Researcher: One arginine stands out at this site, reaching from a target helix to both a tyrosine and a glutamate of the starting nanobody. The target is a STAS domain-containing protein from Streptomyces, possibly just one domain of it.

Target sequence: MNPEQPTAVVVLPDPLTRADVPRLCAELAAALTASPTAEASCDTSAVAHPDLTTIEAIARLSLTARRMGAPGLRLCNTPPELRALLDLVGLGKTLT

Starting nanobody: QVQLAETGGGLVQPGGARTLSCAASESLGSLVLMGWYRQAPGKPRELVAEIFSSGWAEYGDSLKGRFTISRDNAANTVNLQMNNLAPEDTALYYCNAFLFRGGSAYEYWGQGTQVTVSS

The predicted pose of the binder on its target:
């Protein structure tokens, strides 16, 4: 990690519901507005039971990051079950 | 290359209704966010509505309740039902798709279709 690169971090709660996602997107967008050159990242450490909502939330956060000018969204601290689900749907290799 | 084709634009009376459709040139897979943005003259492009193939939809703040997005996965199509249209809804409406495919993420835009609300 480059210590000179700021990081805009959003943290996924557990449980994660669809109702959480507009707030999470707004938080990420605000952080990127405050630090436009920051890396966008998503801390997934708390996710115990990932499902389709988890995957779609990550996809929407990634879109938010791109529309705010970041090159993408880095997933951090990904638990094994979530990593397996990301691999199954074809996302795991492109979100590092 | 995916192409998005919008239809349904045109002139409409205040209070009227209109349905926009966007067809993708090919199947987009299972993790796809499709939707509509609009841009009025002199204003930034804004989100109107978007929907995952799962049916999870979100709307722009000022548009909730008058506009409904729906998705026909078999036809690779999203539709935007617009009701109770007003002059401030006059804009160029763009279809958008954000796809996760083969470990990559892609964003596509249509050319836009004009909706004009006037008496």
């Amino acid at each position: 990690m480059n210590p000179e690169q700021p990081t805009a971090v959003v943290v996924l709660p557990d449980p994660l519901t669809r109702a959480d996602v507009p707030r999470l997107c707004a938080e990420l967008a605000a952080a990127l507005t405050a630090s436009p050159t920051a890396e966008a990242s998503c801390d997934t450490s708390a996710v115990a039971h990932p499902d389709l909502t988890t995957i779609e939330a990550i996809a929407r956060l990634s879109l938010t990051a791109r529309r705010m000018g970041a090159p993408g969204l880095r997933l951090c601290n990904t638990p094994p079950e979530l990593r397996a689900l990301l691999d199954l749907v074809g996302l795991g290799k492109t979100l590092t | 290359q995916v192409q998005l084709a919008e239809t349904g634009g045109g002139l409409v009376q205040p209070g009227g209704a209109r349905t926009l459709s966007c067809a993708a040139s090919e199947s987009l897979g299972s993790l796809v966010l499709m939707g509509w943005y609009r841009q009025a003259p002199g204003k930034p492009r804004e989100l109107v509505a978007e929907i995952f193939s799962s049916g999870w939809a979100e709307y722009g703040d000022s548009l909730k309740g008058r506009f409904t997005i729906s998705r026909d996965n078999a036809a690779n199509t999203v539709n935007l039902q617009m009701n109770n249209l007003a002059p401030e809804d006059t804009a160029l409406y763009y279809c958008n798709a954000f796809l996760f495919r083969g470990g990559s993420a892609y964003e596509y835009w249509g050319q836009g279709t004009q909706v004009t609300v006037s008496s």

Modeller: That is the target's Arg67, with each chain numbered sequentially rather than by an antibody scheme. Every structure and binding outcome here is computed, and none is measured. Each mutant is compared with the template, the best design so far.

Researcher: Binder Phe98, in CDR3, rests against target Leu63 and Arg66. Would you expect F98L to loosen the hold?

Modeller: Yes, the predicted hold loosens, and the mutant has no reliable placement. Leucine is hydrophobic too, but probably lacks the broad face needed to cover those two side chains.

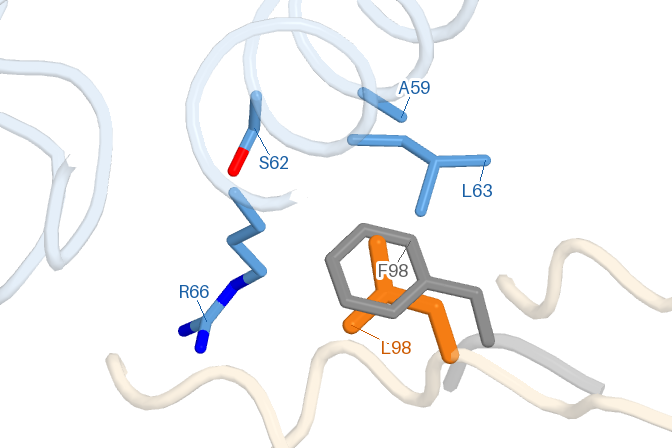
F98L beside target Ser62, Leu63 and Arg66, with the old side chain gray, the new one orange and target residues blue. The close-ups each come from a single predicted structure, whose polar contacts are dashed; the discussion ignores those that don't recur across predictions.

Researcher: N96L+F98T changes that same ring along with binder Asn96, which only grazes target Arg67. Would swapping the template for it improve our hit?

Modeller: No, it is a large predicted setback, with no dependable pose. Threonine offers little packing surface, and leucine removes a polar group near the arginine, but their effects cannot be separated.

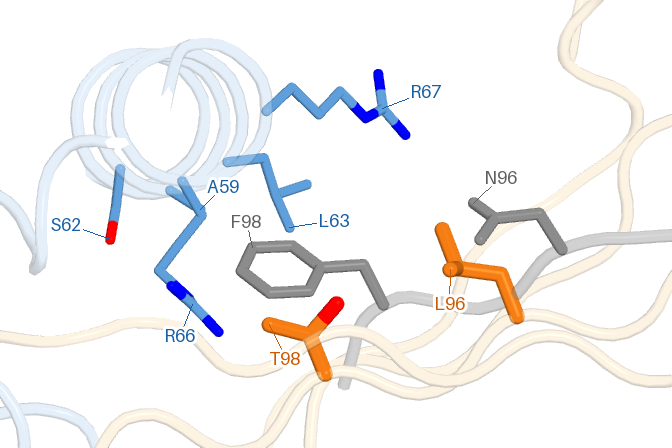
N96L+F98T with target Leu63, Arg66 and Arg67.

Researcher: Binder Glu107, in CDR3, has no lasting target contact. Is the E107D mutant a stronger binder?

Modeller: Yes, it is predicted to be stronger, and becomes the template. Asp107 forms a salt bridge with target Arg67, perhaps because the shorter side chain holds its charge in a better position. Binder Phe100 gains packing on target Thr94, and binder Trp109 on Arg67. That arginine loses its bridge to binder Glu50, and binder Ala105 loses a backbone hydrogen bond to target Arg66.

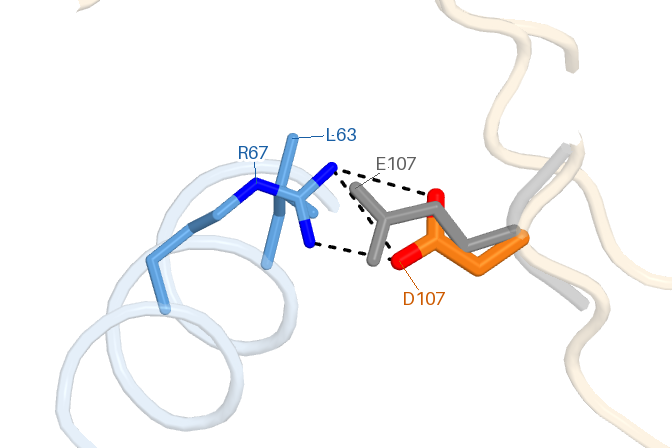
E107D with target Leu63 and Arg67.

Researcher: Binder Ser104 just brushes target Thr94. Would S104G outcompete the template?

Modeller: Plausibly not; they look evenly matched in the predictions, so the template stays. Glycine brushes Thr94 just as lightly, suggesting that the serine hydroxyl adds little.

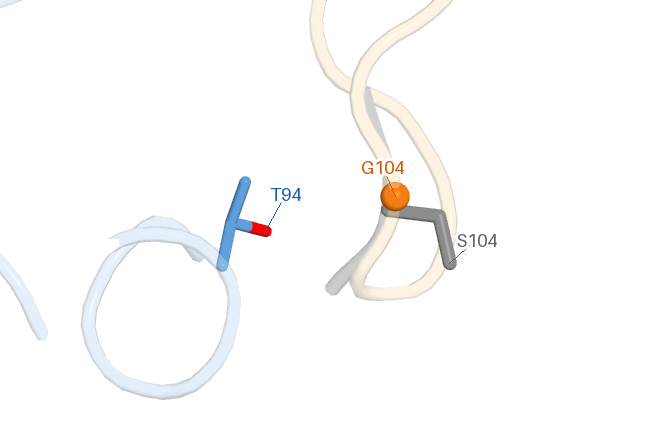
S104G next to target Thr94.

Researcher: In CDR2, binder Phe52 lies against target Glu56 and Ala59. Should F52K loosen the hold?

Modeller: Yes, the predicted hold loosens greatly, and no convincing pose emerges. Lysine might seem a partner for Glu56, but it likely gives up flat packing against the helix while bringing positive charge near target Arg60.

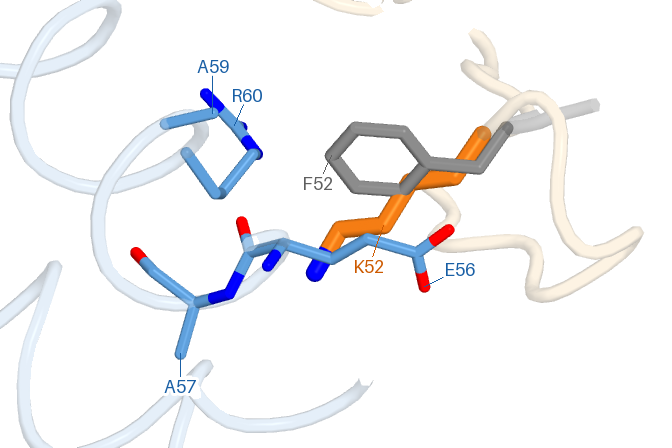
F52K laid onto the earlier design's pose, with target Glu56, Ala59 and Arg60.

Researcher: Binder Leu31, in CDR1, touches target Ile55 and Leu91. Would moving to L31N improve our hit?

Modeller: No, it is a predicted setback. Asn31 hydrogen-bonds to the backbone of target Val89, but that apparently cannot repay the lost hydrophobic packing. Binder Trp56 also loses contact with target Ala57, and binder Gly103 its backbone hydrogen bond to target Thr94.

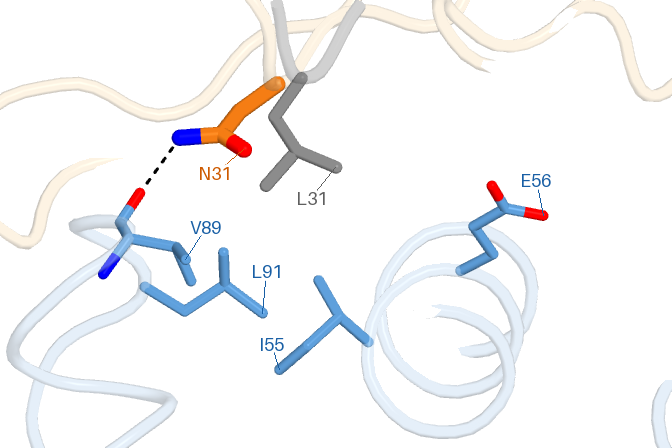
L31N among target Ile55, Val89 and Leu91.

Researcher: F98I replaces the binder ring lying on target Leu63 and Arg66. Is that mutant a stronger binder?

Modeller: No, it is predicted to be far weaker, without a trustworthy pose. With the leucine result, this suggests that hydrophobicity alone is insufficient here and that shape matters.

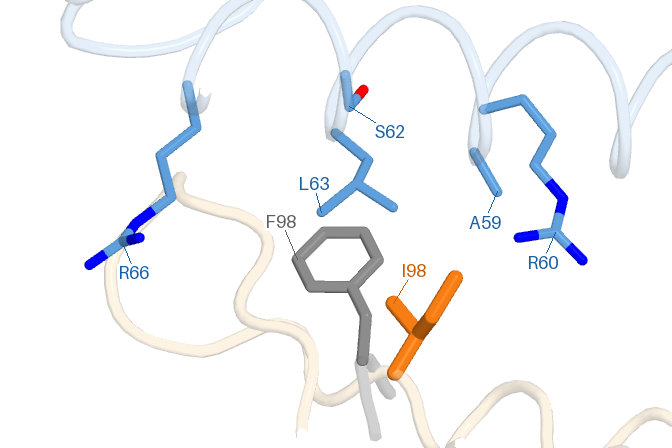
F98I with target Ser62, Leu63 and Arg66.

Researcher: Would S104A, at the binder serine that skims target Thr94, outcompete the template?

Modeller: Plausibly not; the predictions put them about level, and we keep the template. Alanine also only skims Thr94, so these small residues seem interchangeable.

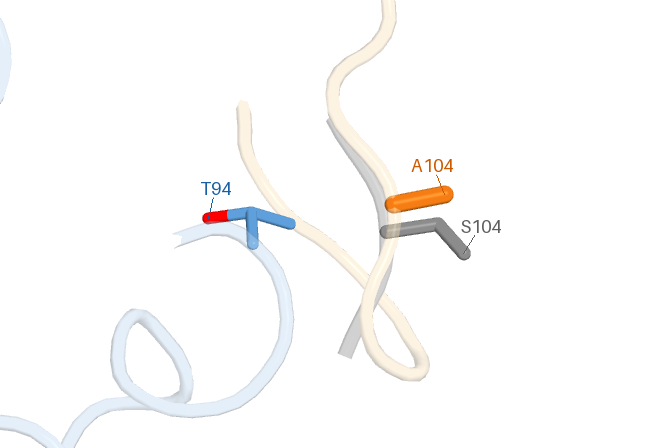
S104A next to target Thr94.

Researcher: Binder Phe100 contacts target Ala59, Leu91 and Thr94, while binder Asp107 pairs with target Arg67. Would you expect F100K+D107G to loosen the hold?

Modeller: Yes, it loosens sharply in the prediction, leaving the pose uncertain. A packing ring and a salt bridge disappear together, so this mutant alone cannot tell us which matters more.

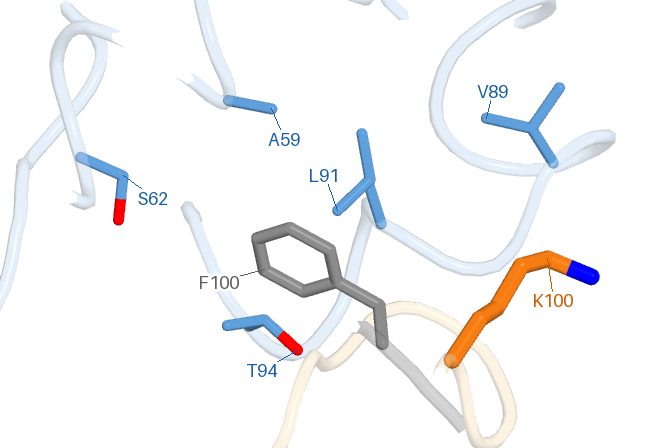
F100K from F100K+D107G, laid onto the earlier design's pose, with target Ala59, Leu91 and Thr94.

Researcher: F98H puts a different ring where binder Phe98 meets target Leu63 and Arg66. Would that swap improve our hit?

Modeller: No, the prediction is a setback. His98 keeps both contacts, and binder Gly103 gains a backbone-to-backbone hydrogen bond with target Gly90. A ring seems to preserve the pose, but this smaller, more polar one probably packs less well.

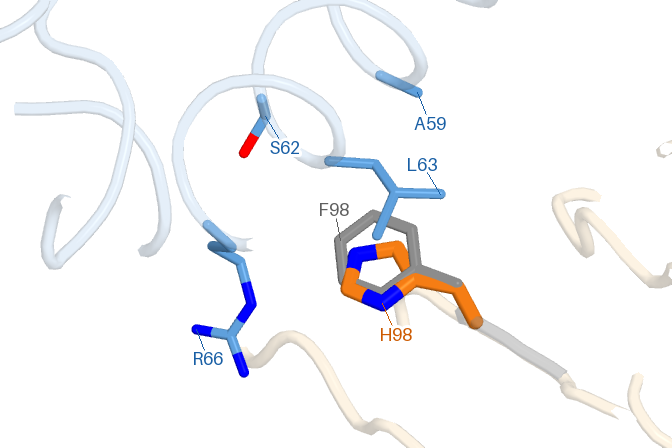
F98H with target Ser62, Leu63 and Arg66.

Researcher: Take F100K alone, replacing the binder ring on target Ala59, Leu91 and Thr94. Is it stronger than the template?

Modeller: No, its predicted binding is much weaker, with no settled pose. Burying a charge in this largely nonpolar patch is probably costly. F100K could thus account for the earlier double mutant's result, leaving the effect of D107G unknown.

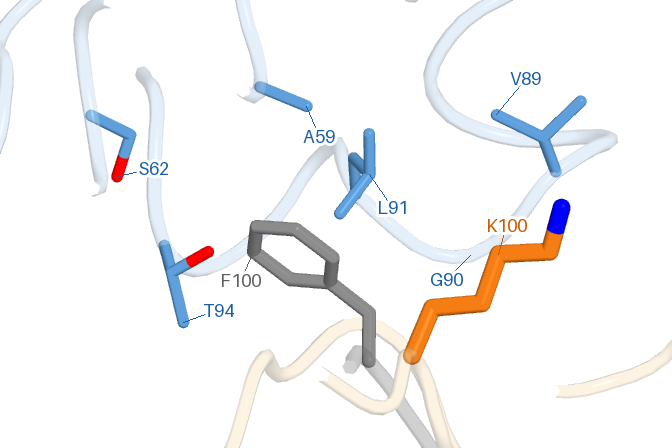
F100K with target Ala59, Leu91 and Thr94.

Researcher: Would F52N, at the binder ring covering target Glu56 and Ala59, outcompete the template?

Modeller: No, it is predicted to lose by a wide margin, and its placement is unreliable. Neutral asparagine fares badly just as lysine does, so the missing ring is a likelier common cause than charge.

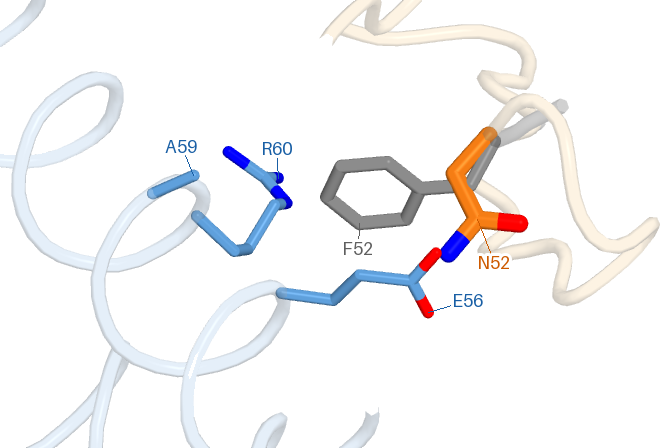
F52N laid onto the earlier design's pose, with target Glu56, Ala59 and Arg60.

Researcher: Binder Leu33, in CDR1, leans on target Leu63. Do you expect L33I to loosen the hold?

Modeller: No, it tightens the predicted hold, and this mutant is the new template. Ile33 reaches target Ala59 and Arg60 as well as Leu63, although binder Trp56 loses target Ala57. Branching closer to the backbone probably spreads the same bulk better along the helix.

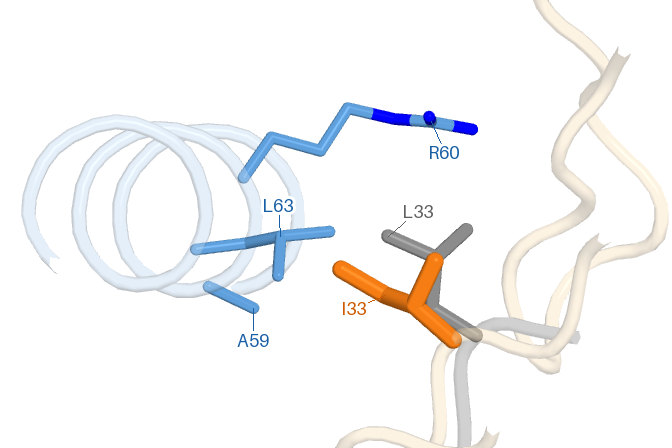
L33I with target Ala59, Arg60 and Leu63.

Researcher: In this template, binder Leu31 sits against target Val89 and Leu91. Would switching to L31I improve our hit?

Modeller: Yes, it is a predicted improvement, and we carry it forward. Ile31 keeps both contacts and adds target Ile55, apparently fitting the hydrophobic cluster more fully. Target Arg66 gains a hydrogen bond from the backbone of binder Ala105 and packing from binder Asp107, while binder Tyr37 stops packing against target Arg67.

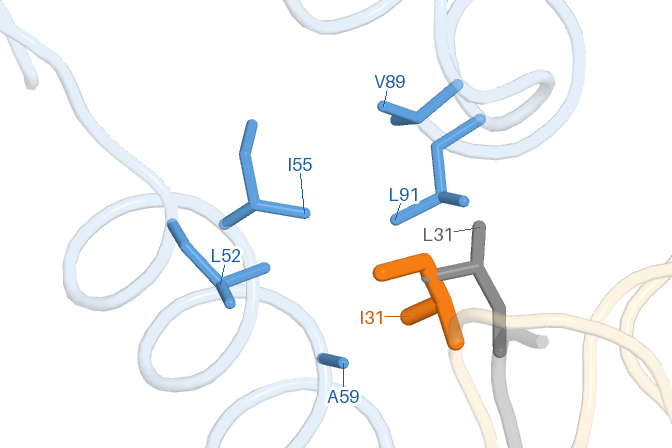
L31I among target Ile55, Val89 and Leu91.

Researcher: Binder Phe98 now touches target Ser62, Leu63 and Arg66, and the backbone of binder Ser104 hydrogen-bonds to target Thr94. Is F98Y+S104G a stronger binder?

Modeller: Yes, it is stronger in the prediction and takes over as template. Tyr98 keeps the ring contacts and adds a hydrogen bond to Ser62, while Gly104 keeps the backbone bond. Binder Ser54 gains packing on target Leu52 and a backbone hydrogen bond to target Glu56. Binder Ala105 replaces Asp107 in packing on Arg66, and binder Ile33 loses Leu63. Since S104G alone made little difference, tyrosine is the likelier contributor, though that comparison involves an earlier template.

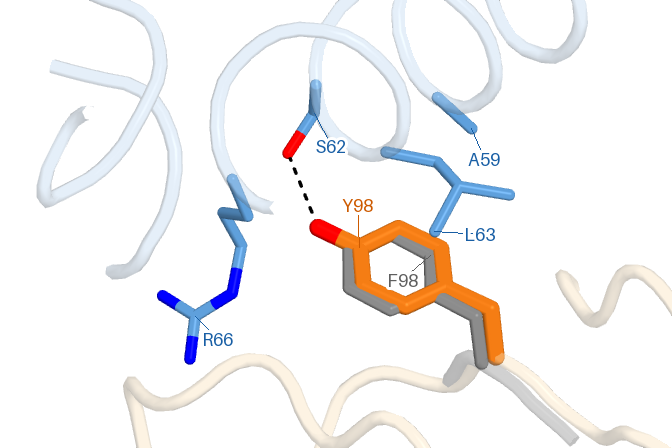
F98Y from F98Y+S104G, with target Ser62, Leu63 and Arg66.

Researcher: Binder Ile31 nestles among target Ile55, Val89 and Leu91, and the backbone of binder Gly103 bonds to target Thr94. Would I31Y+G103L outcompete the template?

Modeller: No, it is predicted to lose heavily. Tyr31 trades Leu91 for target Leu52, and Leu103 touches target Lys93 instead of bonding to Thr94. Binder Glu50 and Phe52 stop packing on target Arg60, and binder Ser54 leaves Leu52. Binder Ile33 regains target Leu63, and binder Trp56 makes a backbone bond to Arg60. Added bulk may shift the whole interface, but neither substitution can be singled out.

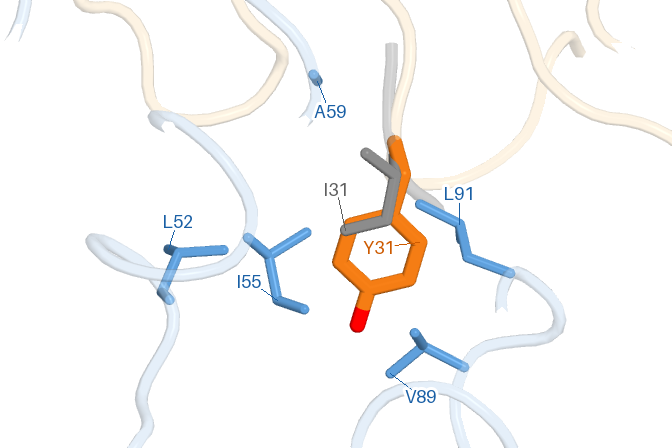
I31Y from I31Y+G103L, with target Leu52, Ile55, Val89 and Leu91.

Researcher: Would F100I loosen the hold, given that binder Phe100 covers target Ala59, Leu91 and Thr94?

Modeller: Yes, the modelled hold loosens, although Ile100 touches all the same residues. The backbone bond to Thr94 passes from binder Gly103 to binder Arg101, binder Tyr98 stops packing on target Ser62, and binder Ser54 leaves target Leu52. The larger ring probably fills the patch and supports the loop better.

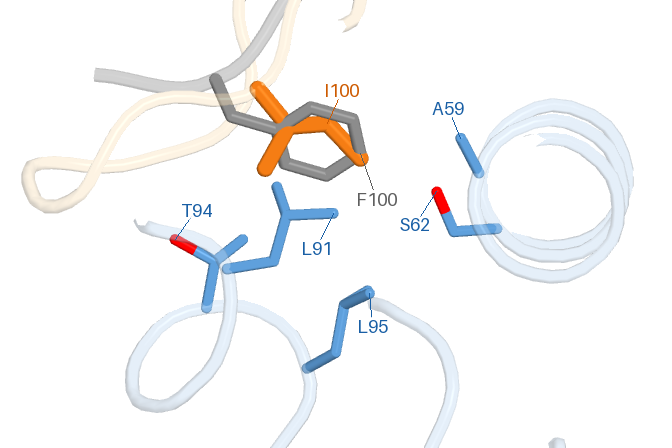
F100I with target Ala59, Leu91 and Thr94.

Researcher: Binder Tyr98 hydrogen-bonds to target Ser62 and lies across Leu63 and Arg66. Would adopting Y98G improve our hit?

Modeller: No, it is a major predicted setback. Gly98 hardly reaches Leu63, which binder Asp107 now contacts. Binder Gly103 and Gly104 lose their bonds to target Thr94, and binder Ala105 leaves Arg66. The ring likely braces CDR3 as well as covering the helix.

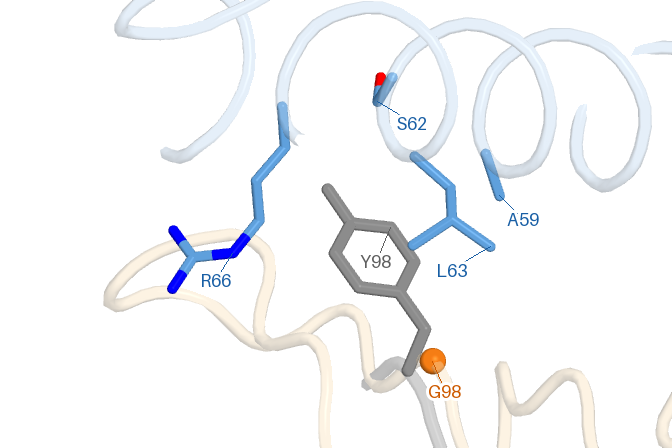
Y98G with target Ser62, Leu63 and Arg66.

Researcher: Which design comes out best overall?

Modeller: The one carrying L31I+L33I+F98Y+S104G+E107D. It is predicted to bind far better than the start, with a confidently modelled interface.

Its sequence is: QVQLAETGGGLVQPGGARTLSCAASESLGSIVIMGWYRQAPGKPRELVAEIFSSGWAEYGDSLKGRFTISRDNAANTVNLQMNNLAPEDTALYYCNAYLFRGGGAYDYWGQGTQVTVSS

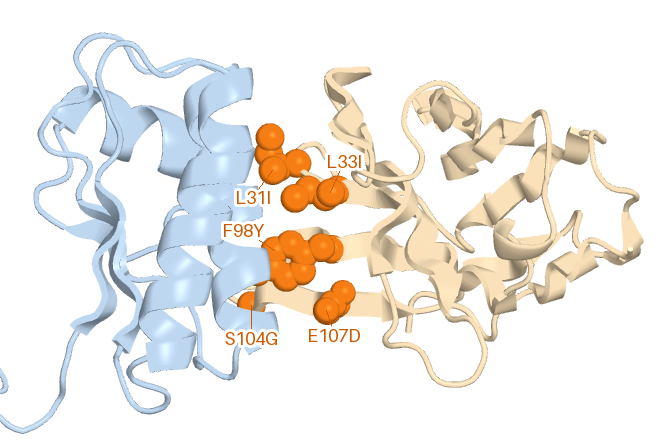
The whole final complex, with the target pale blue, the binder pale orange and side chains that differ from the start as orange spheres.

Researcher: So what does this target want from a binder?

Modeller: The predictions favor aromatic rings at binder positions 52, 98 and 100. Phe52 covers target Glu56 and Arg60, Tyr98 spans target Ser62, Leu63 and Arg66, and Phe100 sits on target Ala59, Leu91 and Thr94. They favor isoleucine at binder position 31, for the target's Ile55, Val89 and Leu91 cluster, and at 33, against target Ala59 and Arg60.

Acidic residues pair with the target's arginines: binder Asp107, preferred over glutamate, with Arg67, and binder Glu50 with Arg60. Binder Tyr37, Ser54, Trp56 and Trp109 also make modelled contacts, though they and Glu50 are never varied. Binder position 104 tolerates serine, glycine or alanine, and the final loop meets target Thr94 through its backbone.

The predictions argue against aliphatic residues, glycine or histidine at binder position 98, lysine or asparagine at 52, lysine or isoleucine at 100, asparagine at 31, and adding bulk at 31 and 103 together.